# An antibody Fv against a BolA family transcriptional regulator

The target was a BolA family transcriptional regulator from Sphingomonadales.

Target sequence, possibly a single domain: MSTQLKGPVATEIEDRLRAALSPEHLAVIDDSEKHRGHAGHDGSGESHFTVEIVSADFTGKNRVARQRLVNTALADLLREKVHALAIKARAPGE

Starting Fv, numbered sequentially along each chain: VH: QVQLVQSGAEVKKPGASVKVSCKASGYTFNFSEIHWVRQAPGQGLEWMGRIYGYDGDTKYAPRLQDRVTMTRDTSTSTVYMELSSLRSEDTAVYYCARLDQNNDLYWGQGTTVTVSS VL: DVVMTQSPLSLPVTLGQPASISCKSSQSIKDDEGYARLNWFQQRPGQSPRRLIYEVSDRDSGVPDRFSGSGSGTDFTLKISRVEAEDVGVYYCMQDLQEPYTFGQGTRLEIK

The two are predicted to dock like this:
Amino acid sequence: MSTQLKGPVATEIEDRLRAALSPEHLAVIDDSEKHRGHAGHDGSGESHFTVEIVSADFTGKNRVARQRLVNTALADLLREKVHALAIKARAPGE
Amino acid sequence: QVQLVQSGAEVKKPGASVKVSCKASGYTFNFSEIHWVRQAPGQGLEWMGRIYGYDGDTKYAPRLQDRVTMTRDTSTSTVYMELSSLRSEDTAVYYCARLDQNNDLYWGQGTTVTVSS
Amino acid sequence: DVVMTQSPLSLPVTLGQPASISCKSSQSIKDDEGYARLNWFQQRPGQSPRRLIYEVSDRDSGVPDRFSGSGSGTDFTLKISRVEAEDVGVYYCMQDLQEPYTFGQGTRLEIK
Repeated sequence: MSTQLKGPVATEIEDRLRAALSPEHLAVIDDSEKHRGHAGHDGSGESHFTVEIVSADFTGKNRVARQRLVNTALADLLREKVHALAIKARAPGE
Repeated sequence: QVQLVQSGAEVKKPGASVKVSCKASGYTFNFSEIHWVRQAPGQGLEWMGRIYGYDGDTKYAPRLQDRVTMTRDTSTSTVYMELSSLRSEDTAVYYCARLDQNNDLYWGQGTTVTVSS
Repeated sequence: DVVMTQSPLSLPVTLGQPASISCKSSQSIKDDEGYARLNWFQQRPGQSPRRLIYEVSDRDSGVPDRFSGSGSGTDFTLKISRVEAEDVGVYYCMQDLQEPYTFGQGTRLEIK
């Protein structure tokens, strides 16, 4: 499972989500290029992400409850390095 | 515990400007959207715009975009809404509201701005 | 702008009876994942607004289960199964799919 072209922040996101939510599918997409030039953006890479994730832990939960599980798994990383996170979370079979 | 405390009531003349502050405590400011919503007497709610706490990115309602400016001071966890060229129809209660990444929504107590000639 | 239209604008209700408020959007408010971005707010006299419902039917934390939301397409409904005295106030629907975010005109709920 190579993460070729992934930076260290994307890799950390992936590692934490696999450990916390045991996803059967996970894609961590670095969107930082789309947001370059925002006021206050420091121009560093790896600040804006989309996460696509399928986990049995999402079964029976609404979208916000699923987003909260992801945010909890990423807590310190969201505070320090990730500035925007789009989450597309599904339960198996959805 | 998250609290939003707004600055006090203002009385202004037409043509003046007003700057309302919204100070947040008890949370990390950088991951919040701060929205401004106003309510004229006896009227409904009007969204004015929002500012993102981390980078100060703003979006304004088109009706107001030439007169409204939102800024933030991260060192004091405070956002400001300034409305210029005031008119009598700008008389309203002005609310700030914080939306965090977990979809939790918190409101300030409101600031009454009265514009009278 | 997306126009949100509420009915009725005035809703007198007997204590303990149900209440129903309609909200219609001028266009779809469904996001790219198929979730309709429809919210309901309550504003009690002299207070800041409070969100009751997000994404059509999901209750915010601390909101009693006598409040429920439903709807599809452009037609949405807030229901209160048994009105209590504390429910007096103005209710607003709001869409947050497309900026500028827009509210309905409000429905004033009163105890008759």

All structures and binding outcomes described here came from prediction, and none was measured.

## Round 1: heavy-chain Arg31 and Gly103

Arginine in place of heavy-chain Phe31, with glycine in place of heavy-chain Asn103, was predicted to diminish binding. In CDR-H1, the phenyl ring had rested against target Leu78, Val82 and His83, whereas arginine reached only Leu78. In CDR-H3, glycine gave up the contact with target Val64, and neighbouring Asn102 lost its backbone hydrogen bond to target Arg68. Either mutation could have been responsible, and the starting design remained the parent.

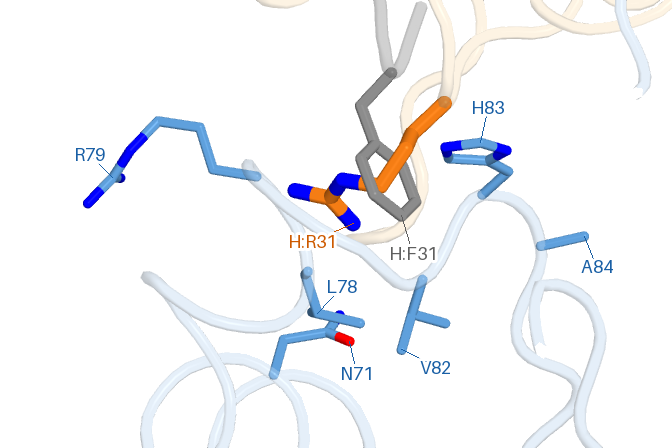
Arginine (orange) in place of heavy-chain Phe31 (gray), with target residues including Leu78, Val82 and His83 in blue. Only one of the repeated predictions is pictured each time, with dashes for its possible hydrogen bonds; the description keeps to bonds found in a majority of the models.

## Round 2: light-chain Leu31 and Tyr58

Leucine in place of light-chain Asp31 and tyrosine in place of light-chain Asp58 were predicted to diminish binding sharply. Asp31 in CDR-L1 had formed a salt bridge with target Arg63, and Asp58 in CDR-L2 a hydrogen bond with target Asn62. The variant could not be placed reliably, but removing carboxylates from this polar, basic patch was a plausible cause.

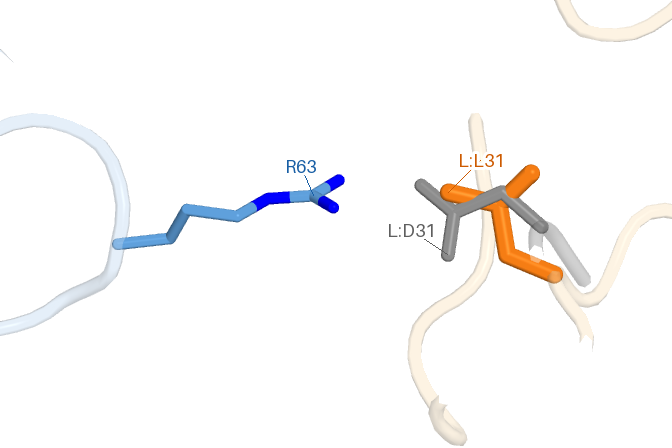
Leucine in place of light-chain Asp31, overlaid on the parent's pose beside target Arg63.

## Round 3: heavy-chain Leu103 and light-chain Pro58

Predicted binding diminished greatly with leucine in place of heavy-chain Asn103 and proline in place of light-chain Asp58. The original residues had touched target Val64 and Asn62, respectively. Proline cannot reproduce aspartate's side-chain hydrogen bonding and restricts the backbone, but without a trustworthy model of the complex, neither mutation could be singled out.

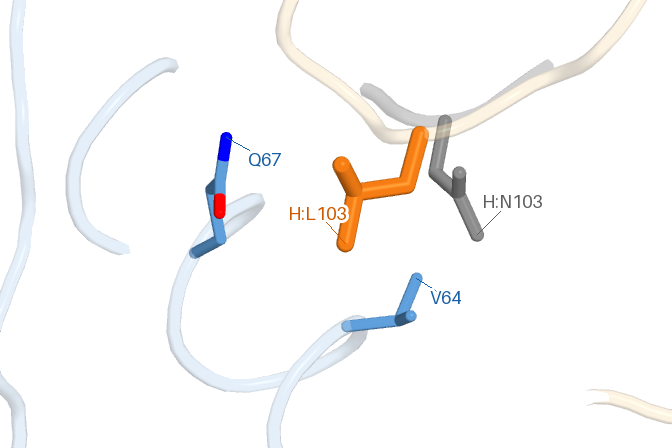
Leucine in place of heavy-chain Asn103, with target Val64 and Gln67.

## Round 4: heavy-chain Ser28 and light-chain Leu35

Serine in place of heavy-chain Thr28, paired with leucine in place of light-chain Tyr35, was predicted to diminish binding severely. Thr28 had only grazed target Arg79, while Tyr35 in CDR-L1 had lain against target Arg63. No dependable arrangement emerged for the variant. An aromatic face suits arginine's flat, charged end, making the tyrosine the likelier loss.

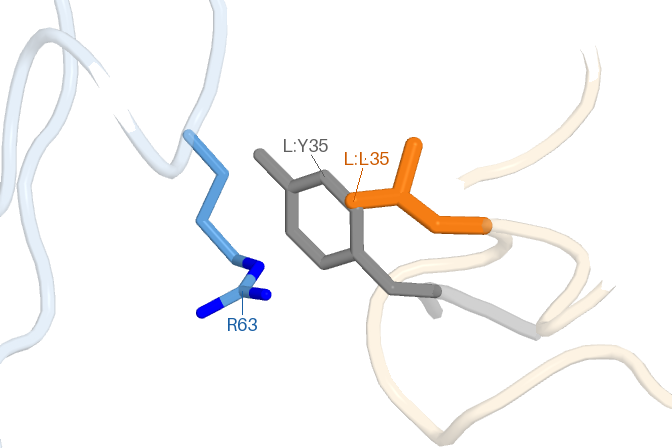
Leucine in place of light-chain Tyr35, with target Arg63.

## Round 5: heavy-chain Lys31 and light-chain Asp55

Lysine in place of heavy-chain Phe31 and aspartate in place of light-chain Glu55 were predicted to boost binding. Lysine kept contact with target Leu78 and His83 and added a hydrogen bond to the Leu78 backbone. Phenylalanine's ring cannot make that bond and arginine had not, suggesting that geometry mattered beyond charge.

In CDR-L2, the shorter aspartate preserved the salt bridge to target Arg63. Light-chain Asp31 and Glu33 lost their bridges to that arginine, and Glu33 bonded instead to the backbone of target Ala89. The mutations' separate effects were unresolved, and both passed into the new parent.

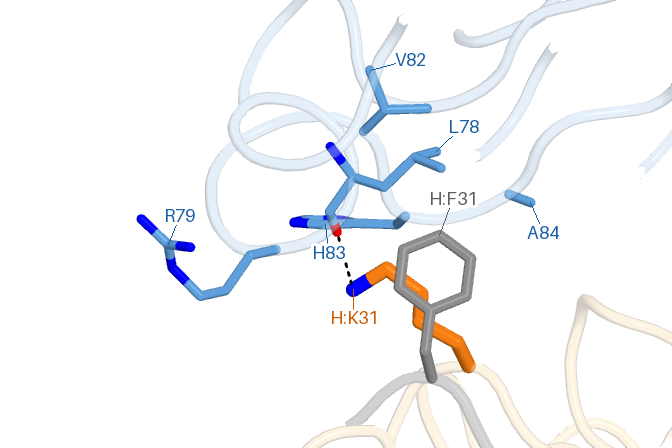
Lysine in place of heavy-chain Phe31, with target Leu78, Val82 and His83.

## Round 6: light-chain Leu55 and Gln58

With leucine in place of light-chain Asp55 and glutamine in place of light-chain Asp58, binding was predicted to diminish steeply. These aspartates had engaged target Arg63 and Asn62, respectively. Leucine cannot form a salt bridge, and glutamine is longer than aspartate and neutral. The variant's placement was uncertain, but the result again suggested that this patch favored acidic partners.

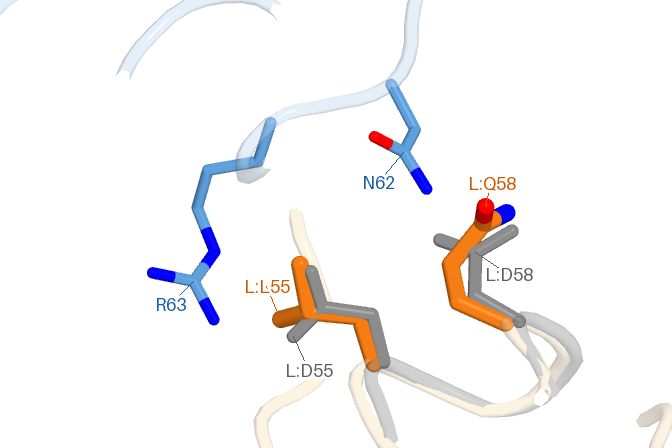
Leucine and glutamine in place of light-chain Asp55 and Asp58, overlaid on the parent's pose near target Asn62 and Arg63.

## Round 7: heavy-chain Tyr101 and light-chain Leu33

Tyrosine in place of heavy-chain Gln101, together with leucine in place of light-chain Glu33, was predicted to boost binding. In CDR-H3, position 101 kept its backbone hydrogen bonds to target Gln67 and Asn71, while the new ring settled against Asn71 and Leu78. In CDR-L1, leucine gave up the bond to target Ala89 but touched Arg90 as well as Lys88, whose long hydrocarbon stems can accommodate a nonpolar neighbour.

Elsewhere, heavy-chain Asp57 met target His38, and light-chain Tyr35 gained a hydrogen bond to target Arg66. Broader packing probably helped, and the double mutant became the parent.

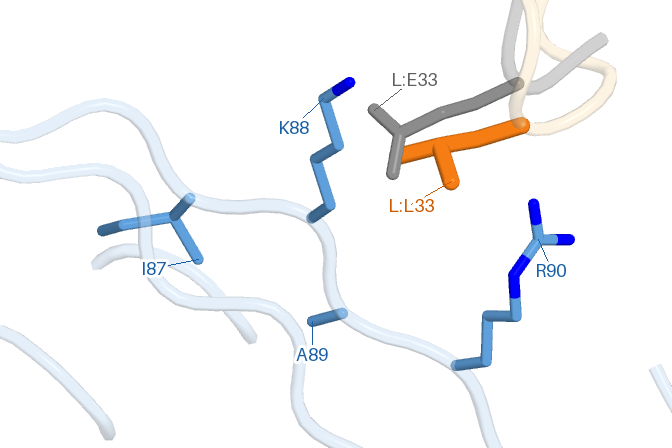
Leucine in place of light-chain Glu33, with target Lys88, Ala89 and Arg90.

## Round 8: heavy-chain Thr30 and Leu57

Threonine in place of heavy-chain Asn30 and leucine in place of heavy-chain Asp57 were predicted to diminish binding greatly. Asn30 had merely brushed target His83, and Asp57 in CDR-H2 had leaned on target His38. The variant yielded no reliable complex, and these modest contacts did not explain so large a loss.

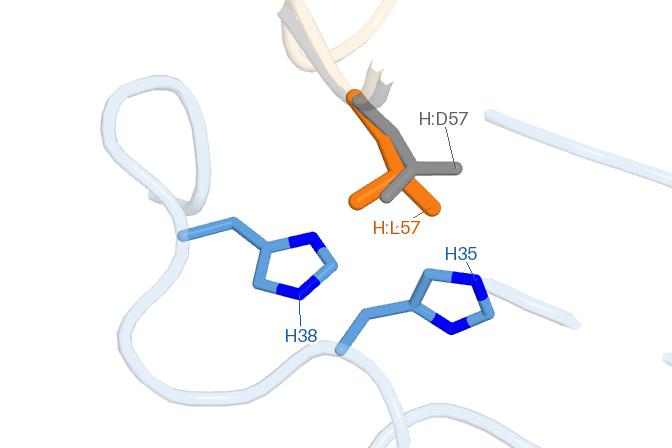
Leucine in place of heavy-chain Asp57, overlaid on the parent's pose near target His35 and His38.

## Round 9: heavy-chain Gln102 and light-chain Glu33

Modelled binding diminished with glutamine in place of heavy-chain Asn102 and glutamate in place of light-chain Leu33. Position 102 retained hydrogen bonds to target Arg68 and Asn71 but no longer nestled against Arg68. The restored glutamate regained the bond to target Ala89 while losing Arg90, and light-chain Tyr35 lost its bond to target Arg66. Reduced packing at either site may have outweighed any benefit from the added negative charge.

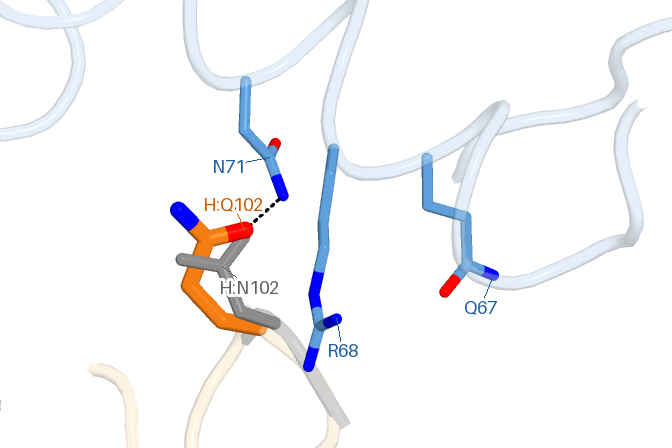
Glutamine in place of heavy-chain Asn102, with target Gln67, Arg68 and Asn71.

## Round 10: heavy-chain Lys54 and Leu101

Lysine in place of heavy-chain Tyr54 and leucine in place of heavy-chain Tyr101 were predicted to leave binding about unchanged. In CDR-H2, lysine still touched target His83, though without tyrosine's hydrogen bond, and adjacent Asp55 now touched it too. Leucine lost the ring's packing against target Asn71 and Leu78 but kept the backbone bonds, which need no particular side chain. Neither ring appeared indispensable, although the parent was retained.

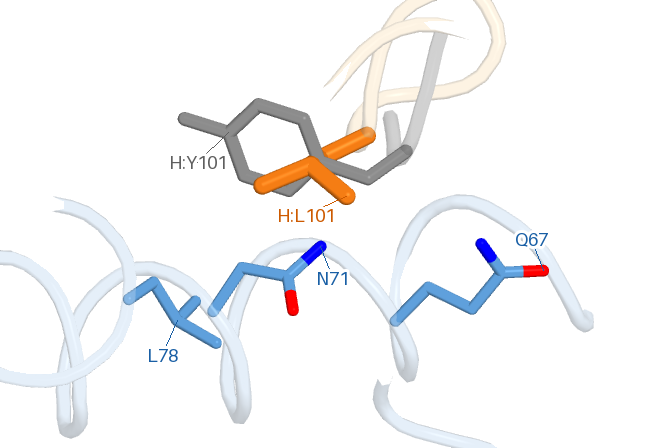
Leucine in place of heavy-chain Tyr101, with target Gln67, Asn71 and Leu78.

## Round 11: heavy-chain Ala54 and light-chain Val35

Alanine in place of heavy-chain Tyr54, with valine in place of light-chain Tyr35, was predicted to diminish binding sharply. Alanine touched target His83 without hydrogen bonding. Valine made no lasting contact where tyrosine had engaged target Arg63 and Arg66, and light-chain Tyr54 lost its bond to target Asn62. Since the heavy-chain ring had proved replaceable in round 10, Tyr35 seemed the costlier loss.

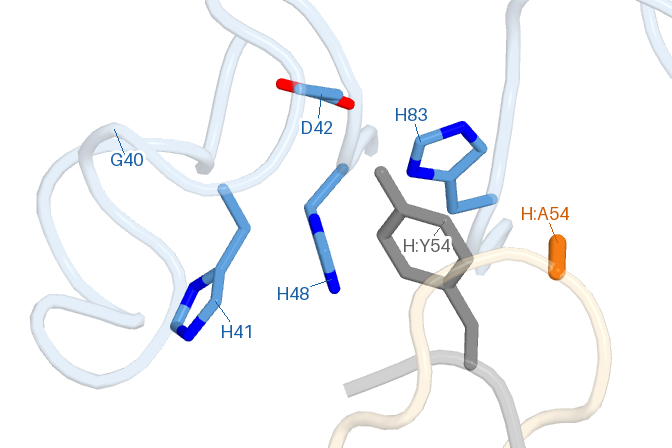
Alanine in place of heavy-chain Tyr54, with target His41, His48 and His83.

## Round 12: light-chain Leu37 and Pro58

Binding was predicted to diminish with leucine in place of light-chain Arg37 and proline in place of light-chain Asp58. Leucine removed a positive charge close to target Arg63 and rested against that residue, a seemingly favorable exchange. Proline, however, touched target Asn62 without hydrogen bonding, and light-chain Tyr54 also lost its bond there. Disruption around Asn62 may have outweighed the relief of repulsion.

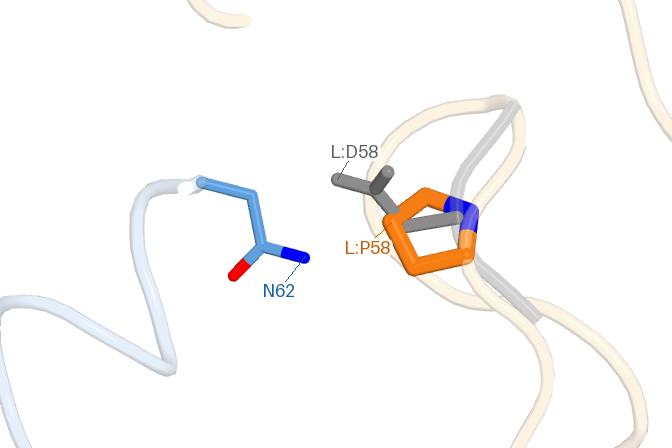
Proline in place of light-chain Asp58, with target Asn62.

## Round 13: heavy-chain Ile55 and light-chain Asp33

Isoleucine in place of heavy-chain Asp55 and aspartate in place of light-chain Leu33 were predicted to diminish binding severely. Asp55 in CDR-H2 had been hydrogen-bonded, backbone to backbone, with target Gly40, a close approach that branched isoleucine might hinder. Aspartate offered little of the nonpolar surface that leucine had presented to target Lys88 and Arg90. Both explanations were tentative, as the variant's position was unresolved.

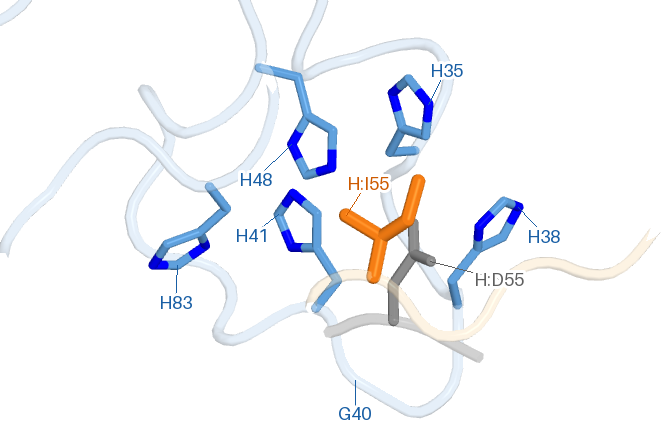
Isoleucine in place of heavy-chain Asp55, overlaid on the parent's pose near target His38, Gly40 and His83.

## Round 14: heavy-chain Glu57 and His101

Glutamate in place of heavy-chain Asp57 and histidine in place of heavy-chain Tyr101 left predicted binding essentially level. Glutamate preserved both the charge and the contact with target His38. Histidine kept the backbone bonds to target Gln67 and Asn71 and lay against Asn71, but fell short of Leu78. These conservative mutations apparently retained what mattered, though neither was carried forward.

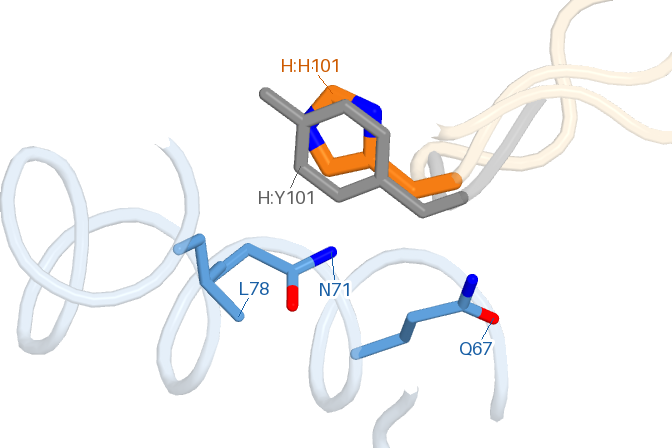
Histidine in place of heavy-chain Tyr101, with target Gln67, Asn71 and Leu78.

## Round 15: heavy-chain Gly31 and light-chain Lys35

Glycine in place of heavy-chain Lys31, combined with lysine in place of light-chain Tyr35, was predicted to diminish binding steeply. Glycine removed the side chain that, in the parent, bonded to the backbones of target Leu78 and Val82. The new lysine would have brought positive charge toward target Arg63 and Arg66. Either could have hurt, and no credible complex was available to distinguish them.

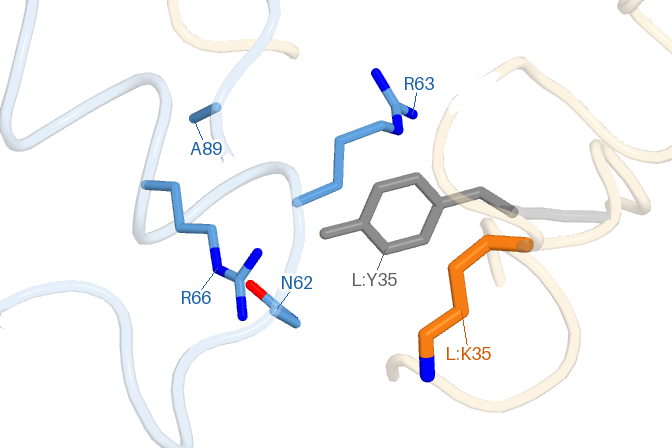
Lysine in place of light-chain Tyr35, overlaid on the parent's pose near target Arg63 and Arg66.

## Round 16: heavy-chain Asp102 and light-chain Thr35

With aspartate in place of heavy-chain Asn102 and threonine in place of light-chain Tyr35, predicted binding diminished greatly. Aspartate matched asparagine's shape beside target Arg68 and Asn71 but lacked its amide hydrogen-bond donor. Threonine kept a hydroxyl, yet was probably too short to engage target Arg63 and Arg66. The new contacts could not be modelled with confidence.

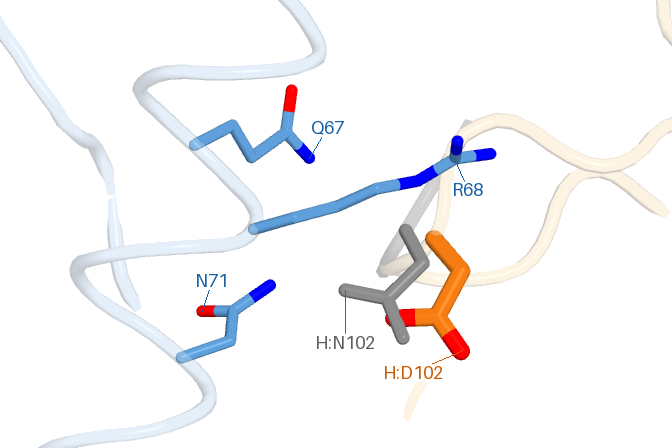
Aspartate in place of heavy-chain Asn102, overlaid on the parent's pose near target Gln67, Arg68 and Asn71.

## Round 17: heavy-chain Leu103 and light-chain Glu33

Leucine in place of heavy-chain Asn103 and glutamate in place of light-chain Leu33 were predicted to diminish binding. Leu103 kept contact with target Val64 and extended to Gln67. As in round 9, glutamate traded target Arg90 for a bond to Ala89, and light-chain Tyr35 let go of target Arg66. The recurrence pointed toward Glu33 as a liability, without isolating it.

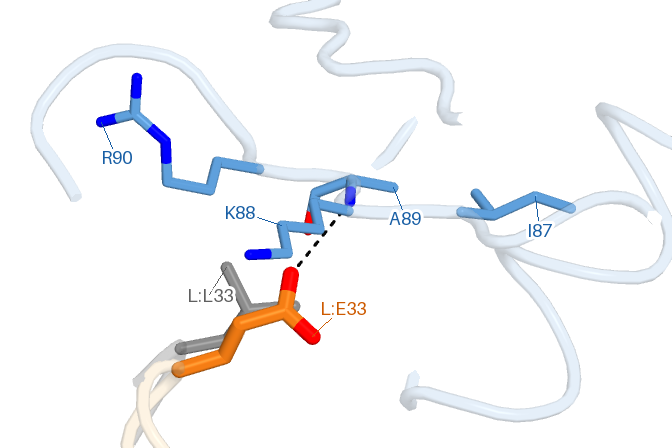
Glutamate in place of light-chain Leu33, with target Lys88, Ala89 and Arg90.

## Round 18: light-chain Thr33 and Phe54

Threonine in place of light-chain Leu33, with phenylalanine in place of light-chain Tyr54, was predicted to diminish binding. The smaller threonine reached target Lys88 but not Arg90. At framework position 54, phenylalanine stayed against target Val64 but, lacking the hydroxyl, lost the hydrogen bond to Asn62. Both losses plausibly contributed, and the parent stood.

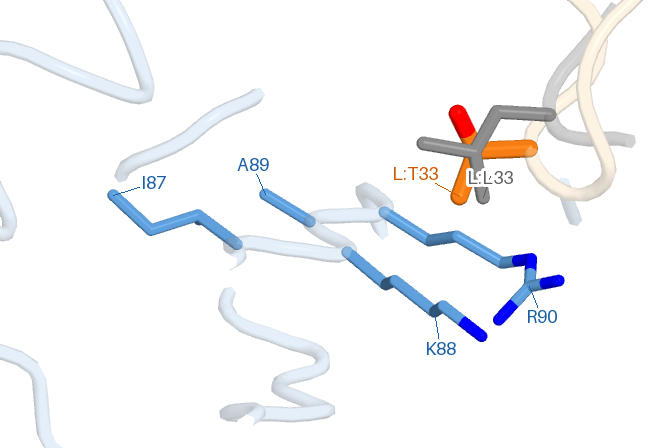
Threonine in place of light-chain Leu33, with target Lys88 and Arg90.

## The resulting design

The best design came from round 7 and carried heavy-chain Lys31 and Tyr101 with light-chain Leu33 and Asp55. Together these were predicted to boost binding greatly over the start, with moderate confidence in the modelled interface.

Final Fv: VH: QVQLVQSGAEVKKPGASVKVSCKASGYTFNKSEIHWVRQAPGQGLEWMGRIYGYDGDTKYAPRLQDRVTMTRDTSTSTVYMELSSLRSEDTAVYYCARLDYNNDLYWGQGTTVTVSS VL: DVVMTQSPLSLPVTLGQPASISCKSSQSIKDDLGYARLNWFQQRPGQSPRRLIYDVSDRDSGVPDRFSGSGSGTDFTLKISRVEAEDVGVYYCMQDLQEPYTFGQGTRLEIK

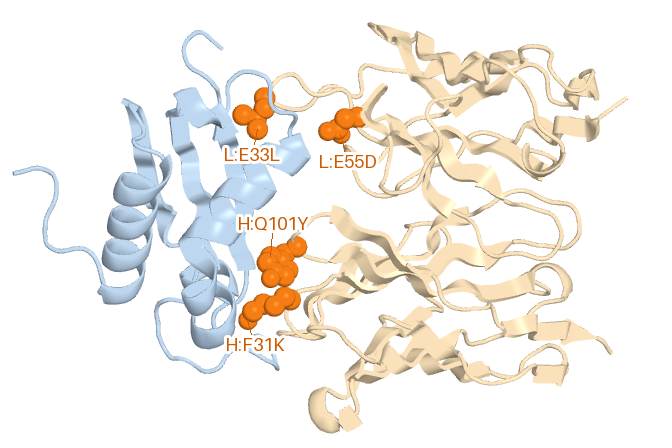
The final complex, with the target pale blue, the binder pale orange and the mutated side chains as orange spheres.

## What the predictions favored

On the heavy chain, the predictions favored lysine at 31, bonding to the backbones of target Leu78 and Val82. CDR-H3 held the target helix through the backbone at 101, compact asparagines at 102 and 103, and a salt bridge from Asp104 to target Arg68. Position 101 accepted tyrosine, histidine or leucine. In CDR-H2, Tyr52 and Tyr54 met target His83, while acidic residues at 55 and 57 faced target Gly40 and His38.

On the light chain, they favored tyrosine at 35 against target Arg63 and Arg66, an acid at 55 for Arg63, and hydrogen bonds from Tyr54 and Asp58 to target Asn62. Target Lys88 and Arg90 suited a nonpolar leucine at 33, with neighbouring Asp32 supplying the salt bridge to Lys88.

Because mutations came in pairs, these preferences remained inferences. The predictions argued most consistently against replacing light-chain Tyr35 or Asp58, putting acidic or small polar residues at light-chain 33, and exchanging interface aspartates for hydrophobic side chains.